Biochemist: The target is an ImmA/IrrE family metallo-endopeptidase from Xanthomonadaceae, and the binder is an antibody Fv, numbered sequentially along each chain.

Target: MDSYRRQQIEAKAQDMLNDAGVLALPINPMEIAKHLDIQVHAKPANSSGASGWLVRQGNDFAIIYATHIESPGFQNFSVAHELGHYCLDGHPEHIFKQSEQHASRGGFGSSDPIEREADYFASCLMMPKSLCKSIINKSGDGMAAVLSLAATCNTSLTAAALRYAEIGHLPTGFYNA

Starting design: VH: EVQLQQSGAELVKPGASVKLSCTASGFDINDSDIHWVKQRPEKGLEWIGRISLEYGRTKYDPKFQDKATITADTSSNTAYLQLSSLTSEDTAVYYCAGFYSLDNHYWGQGTTLTVSS VL: DIQMTQSPASLSASVGETVTITCRASGNIYGFLAWYQQKQGKSPQLLVYNSDFNGDGVPSRFSGSGSGTQYSLKINSLQPEDFGSYYCQHFNIFQTTFGGGTKLEIK

How does the antibody sit?

Structural biologist: All structures and binding effects here are computed, and none is measured. I'll call binder residues heavy or light; the rest are the target's. Light F32, I93 and F94 cover a largely hydrophobic strand surface that includes W53, V55, A62 and I64. Heavy CDR-H2 meets D37, Q57 and D60, while light CDR-L2 lies against K43 and the loop after it.

Biochemist: What affinity change is expected in the first trial, light F53P?

Structural biologist: None to speak of. In CDR-L2, light F53 rests on P44 and A45, whereas proline makes no lasting contact. Heavy R50 and light N50 lose interactions while CDR-H3 gains packing, perhaps compensating. We keep the starting design.

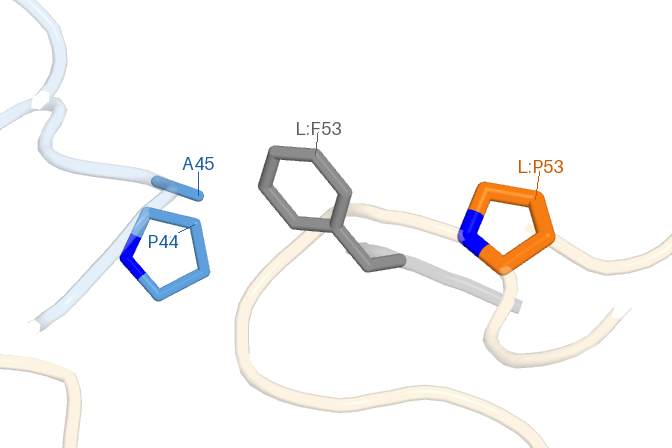
Light F53P near target P44 and A45, with the old side chain gray, the new one orange and target residues blue. In every panel, a dashed line is a polar contact in that particular model; only those that persist from model to model count as bonds in the text.

Biochemist: Is the light H90S variant going to bind worse?

Structural biologist: Yes, it's predicted to. Light H90, in CDR-L3, only grazes Q101, yet serine leaves no reliable binding pose. The histidine may help shape its loop.

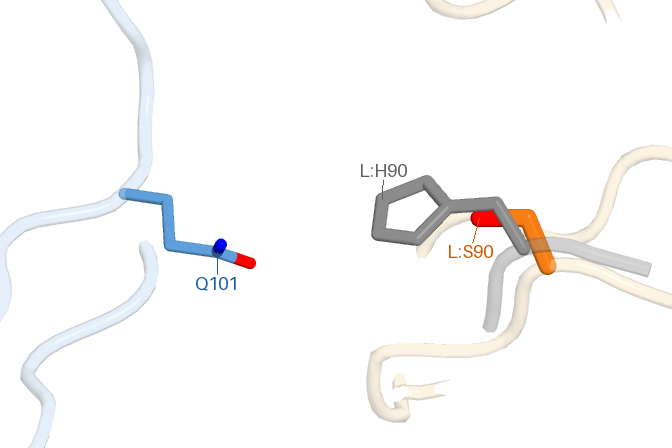
Light H90S near target Q101.

Biochemist: Any binding penalty from heavy Y55F?

Structural biologist: None; the prediction is a bonus. This CDR-H2 tyrosine packs against D37 and hydrogen-bonds to its backbone. Phenylalanine gives up that bond but lies against both D37 and Q39, suggesting that nonpolar contact serves better than the hydroxyl. This becomes the best design so far.

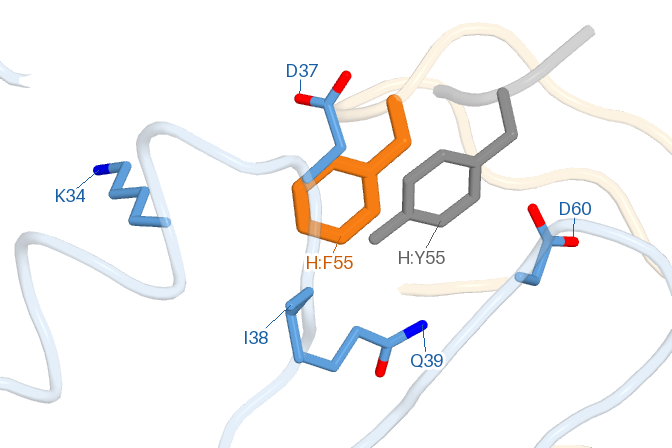
Heavy Y55F with target D37, Q39, D60 and their neighbors.

Biochemist: Does binding get worse or better with heavy D33Y?

Structural biologist: Most likely neither, by the prediction. Heavy D33, in CDR-H1, has no consistent partner, and the larger tyrosine merely brushes Q39 and D60. Light N28 also loses its backbone hydrogen bond to Q101. The aspartate stays.

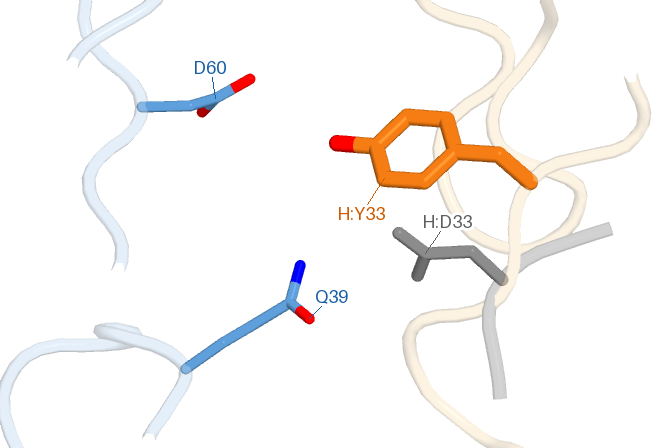
Heavy D33Y near target Q39 and D60.

Biochemist: Should light H90D go into affinity maturation?

Structural biologist: No, it's predicted to undermine binding severely. As with serine, no dependable pose emerges. Losing a faint contact with Q101 hardly explains that, so I suspect both smaller residues fail to support CDR-L3, with aspartate's charge adding a cost.

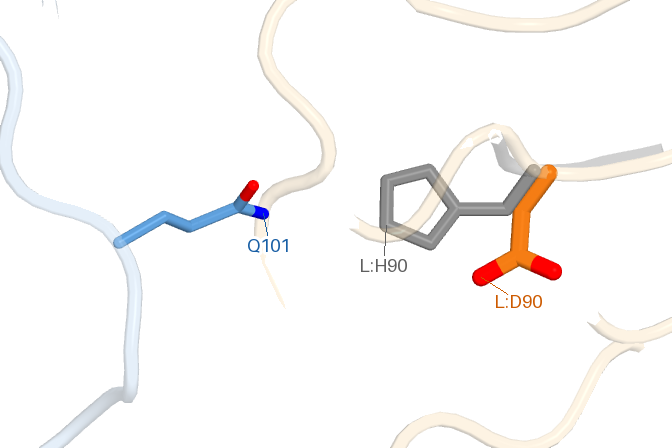
Light H90D laid onto the earlier design's pose, near target Q101.

Biochemist: Does heavy R50Q make the binder less sticky?

Structural biologist: Yes, less sticky in the model. This CDR-H2 arginine hydrogen-bonds to Q57 and forms a salt bridge with D60; the shorter, neutral glutamine does neither. Heavy K59 picks up D60 and heavy R57 gains hydrogen bonds, but light Y30 and N92 lose bonds. The rearrangement apparently can't replace the arginine.

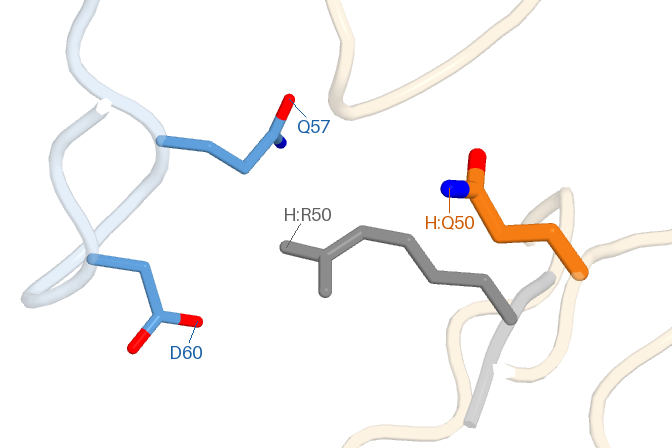
Heavy R50Q near target Q57 and D60.

Biochemist: What is the expected affinity change for light F53V?

Structural biologist: Essentially none. Valine loses the phenylalanine's contact with P44, but light Y49 packs there instead, which may cover the loss. The best design so far still has only heavy Y55F.

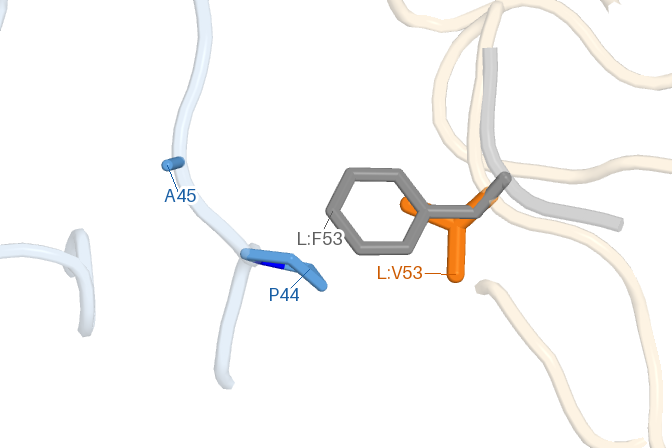
Light F53V near target P44 and A45.

Biochemist: Will light F94H bind the target worse?

Structural biologist: Yes, far worse, according to the prediction. Light F94, in CDR-L3, nestles against V55, Q57, D60, F61 and A62. With histidine, the complex has no convincing pose. A polar ring probably pays to shed water here without finding hydrogen-bond partners in return.

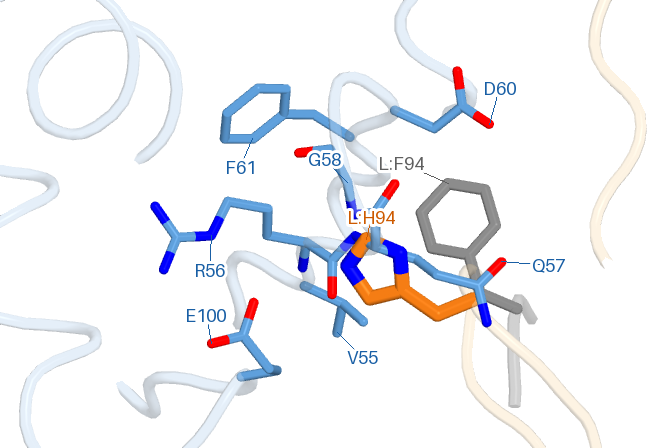
Light F94H laid onto the earlier design's pose, near target V55, Q57, D60 and F61.

Biochemist: Is there a binding penalty from light F53L?

Structural biologist: No, a computed gain. Leucine packs on P44 just as phenylalanine does, and light N28 loses its backbone bond to Q101, so the contacts don't explain the improvement. Leucine may simply fit better while keeping the reach that proline and valine lack. It joins heavy Y55F in the best design so far.

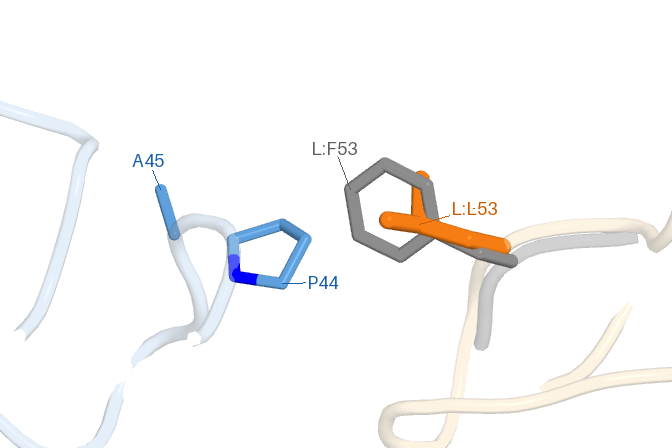
Light F53L beside target P44 and A45.

Biochemist: Can you tell me whether heavy F55L makes binding worse or better?

Structural biologist: Neither, the model suggests. Leucine keeps the packing on D37 and adds D60, while light Y30 gains contact with Q101. An aromatic ring seems optional here, but with no advantage to leucine, phenylalanine stays.

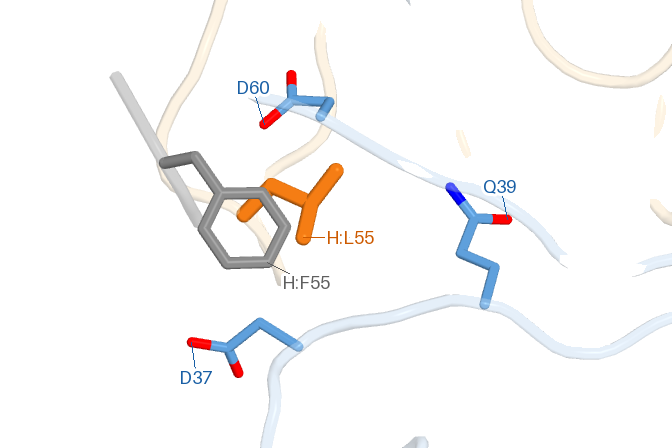
Heavy F55L near target D37, Q39 and D60.

Biochemist: Does heavy R50H belong in a maturation round?

Structural biologist: No, it's expected to weaken binding. Histidine holds neither Q57 nor D60. Heavy E54 gains a salt bridge with K34 and heavy F55 packs more widely, but light Y30 and L53 lose contacts. Together with the glutamine result, this suggests the site needs arginine's length and positive charge.

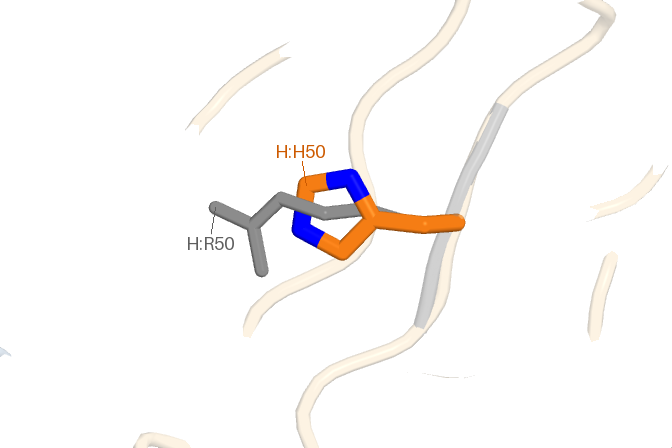
Heavy R50H, with the old binder laid onto the new pose and no target residue close enough to draw.

Biochemist: With light F32Y, does the binder become less sticky?

Structural biologist: Yes, much less in the prediction. This CDR-L1 phenylalanine fits against K43, W53, I64 and Q101. Tyrosine adds only a hydroxyl, yet no trustworthy pose remains. The site probably has neither room nor a partner for that polar group.

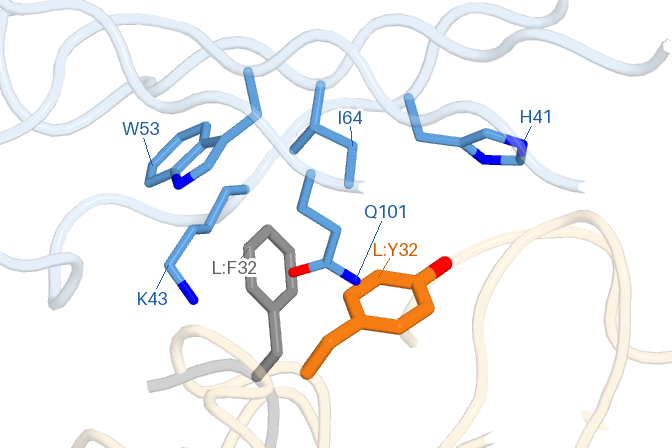
Light F32Y among target H41, K43, W53, I64 and Q101.

Biochemist: How is affinity expected to change with heavy L102K?

Structural biologist: It drops sharply. Heavy L102, in CDR-H3, leans on K43, and lysine leaves the binding pose uncertain. Leucine can pack along the hydrocarbon stem of K43, whereas a second positive charge would likely be repelled.

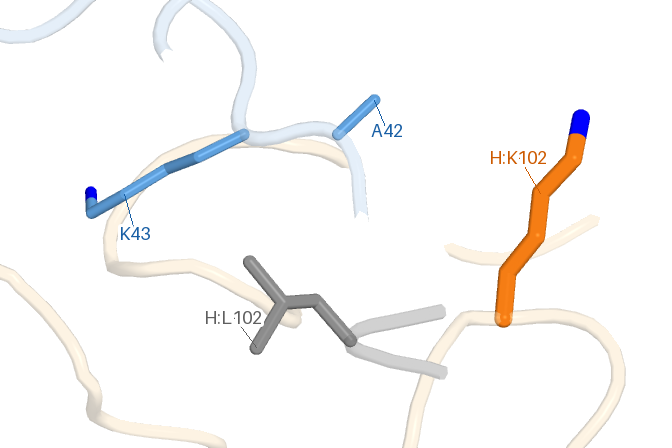
Heavy L102K laid onto the earlier design's pose, near target A42 and K43.

Biochemist: Is the heavy S52N variant going to bind worse?

Structural biologist: No, about equally in the model. Neither serine nor asparagine at this CDR-H2 position engages the target consistently, so there seems little to gain or lose. We keep serine.

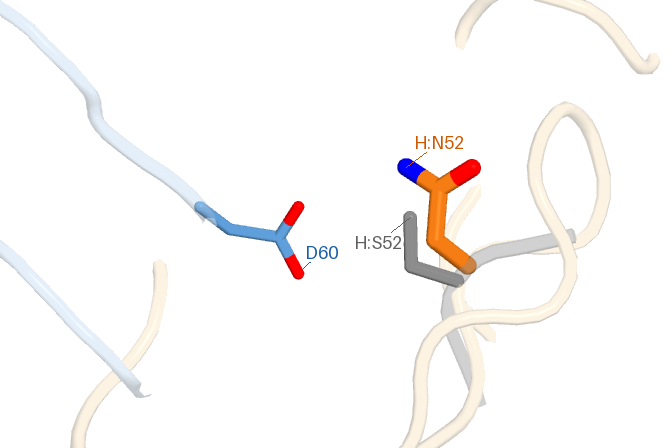
Heavy S52N near target D60.

Biochemist: Any penalty from light Y30S?

Structural biologist: None predicted, and no bonus either. This CDR-L1 tyrosine packs on S48, W53 and A103, and its backbone hydrogen-bonds to K43 and N46. Serine retains only the bond to K43. The ring apparently contributes less than its contacts suggest, though it stays in the design.

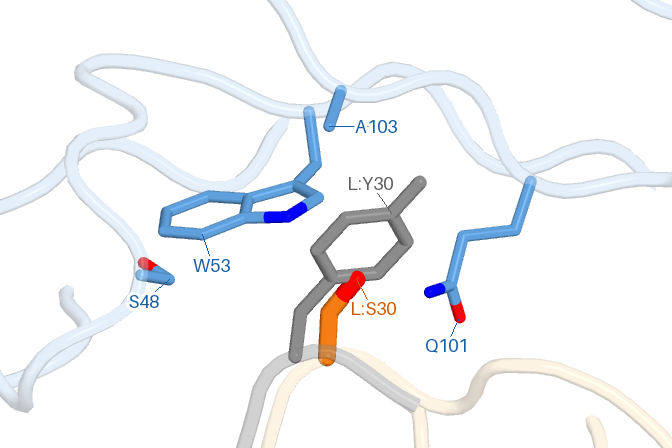
Light Y30S near target S48, W53, Q101 and A103.

Biochemist: Is binding worse or better with light F94L?

Structural biologist: Much better, by the prediction. Leucine keeps the phenylalanine's contacts with V55, Q57, D60, F61 and A62, and adds R56. Elsewhere, heavy D33 now hydrogen-bonds to Q39, light H90 hydrogen-bonds to Q101, and light I93 packs on Q39. Unlike histidine, leucine keeps the site nonpolar, and its smaller, branched shape may let the antibody settle closer. We carry it into the best design so far.

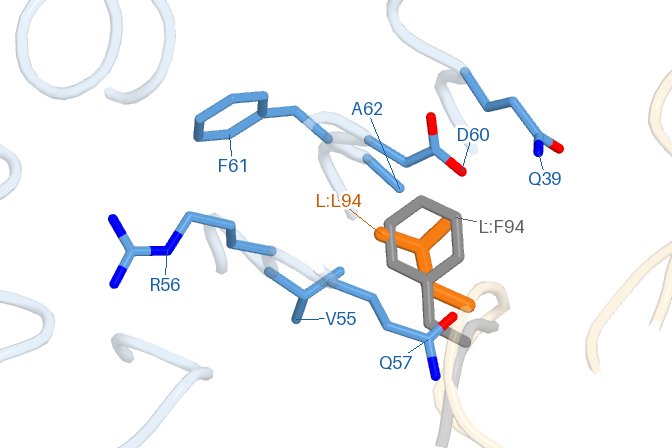
Light F94L with target V55, R56, Q57, D60, F61 and A62.

Biochemist: Should heavy Y100N go into affinity maturation?

Structural biologist: It's optional; predicted binding is about the same. Tyrosine and asparagine at this CDR-H3 position both just skim H41, so the ring probably does little for the interface. Tyrosine stays.

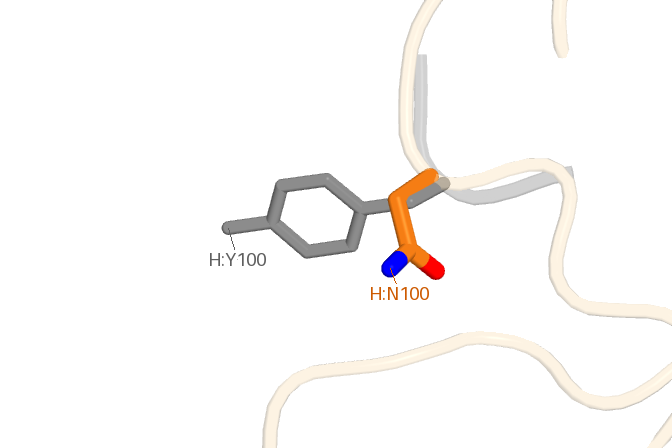
Heavy Y100N, with no target residue close enough to draw.

Biochemist: Which design comes out best overall?

Structural biologist: The one with heavy Y55F + light F53L + light F94L. It is predicted to bind far better than the start, with a confidently modelled interface.

Final design: VH: EVQLQQSGAELVKPGASVKLSCTASGFDINDSDIHWVKQRPEKGLEWIGRISLEFGRTKYDPKFQDKATITADTSSNTAYLQLSSLTSEDTAVYYCAGFYSLDNHYWGQGTTLTVSS VL: DIQMTQSPASLSASVGETVTITCRASGNIYGFLAWYQQKQGKSPQLLVYNSDLNGDGVPSRFSGSGSGTQYSLKINSLQPEDFGSYYCQHFNILQTTFGGGTKLEIK

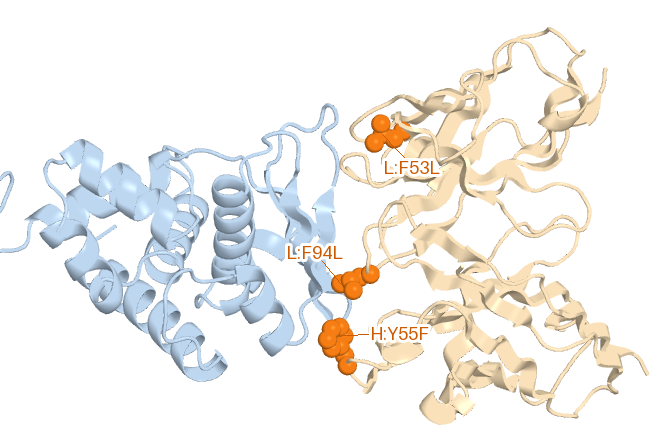
The final complex, with the target pale blue, the binder pale orange and side chains that differ from the start as orange spheres.

Biochemist: So what does this target want from a binder?

Structural biologist: The predictions favor well-fitted nonpolar side chains on its strands: leucine at light 94 against V55 and A62, phenylalanine at light 32 against W53 and I64, and leucine at heavy 102 along K43. Light I93 packs there too, though no trial tests it. Toward the edges, they favor leucine at light 53 on P44, and phenylalanine or leucine at heavy 55 on D37.

Among polar residues, they favor arginine at heavy 50 for Q57 and D60, and histidine at light 90 beside Q101. Heavy 33, 52 and 100 and light 30 each tolerate the substitution tried. The changes they disfavor are a polar ring at light 94, a hydroxyl on light F32, a positive charge facing K43, and smaller replacements for heavy R50 or light H90.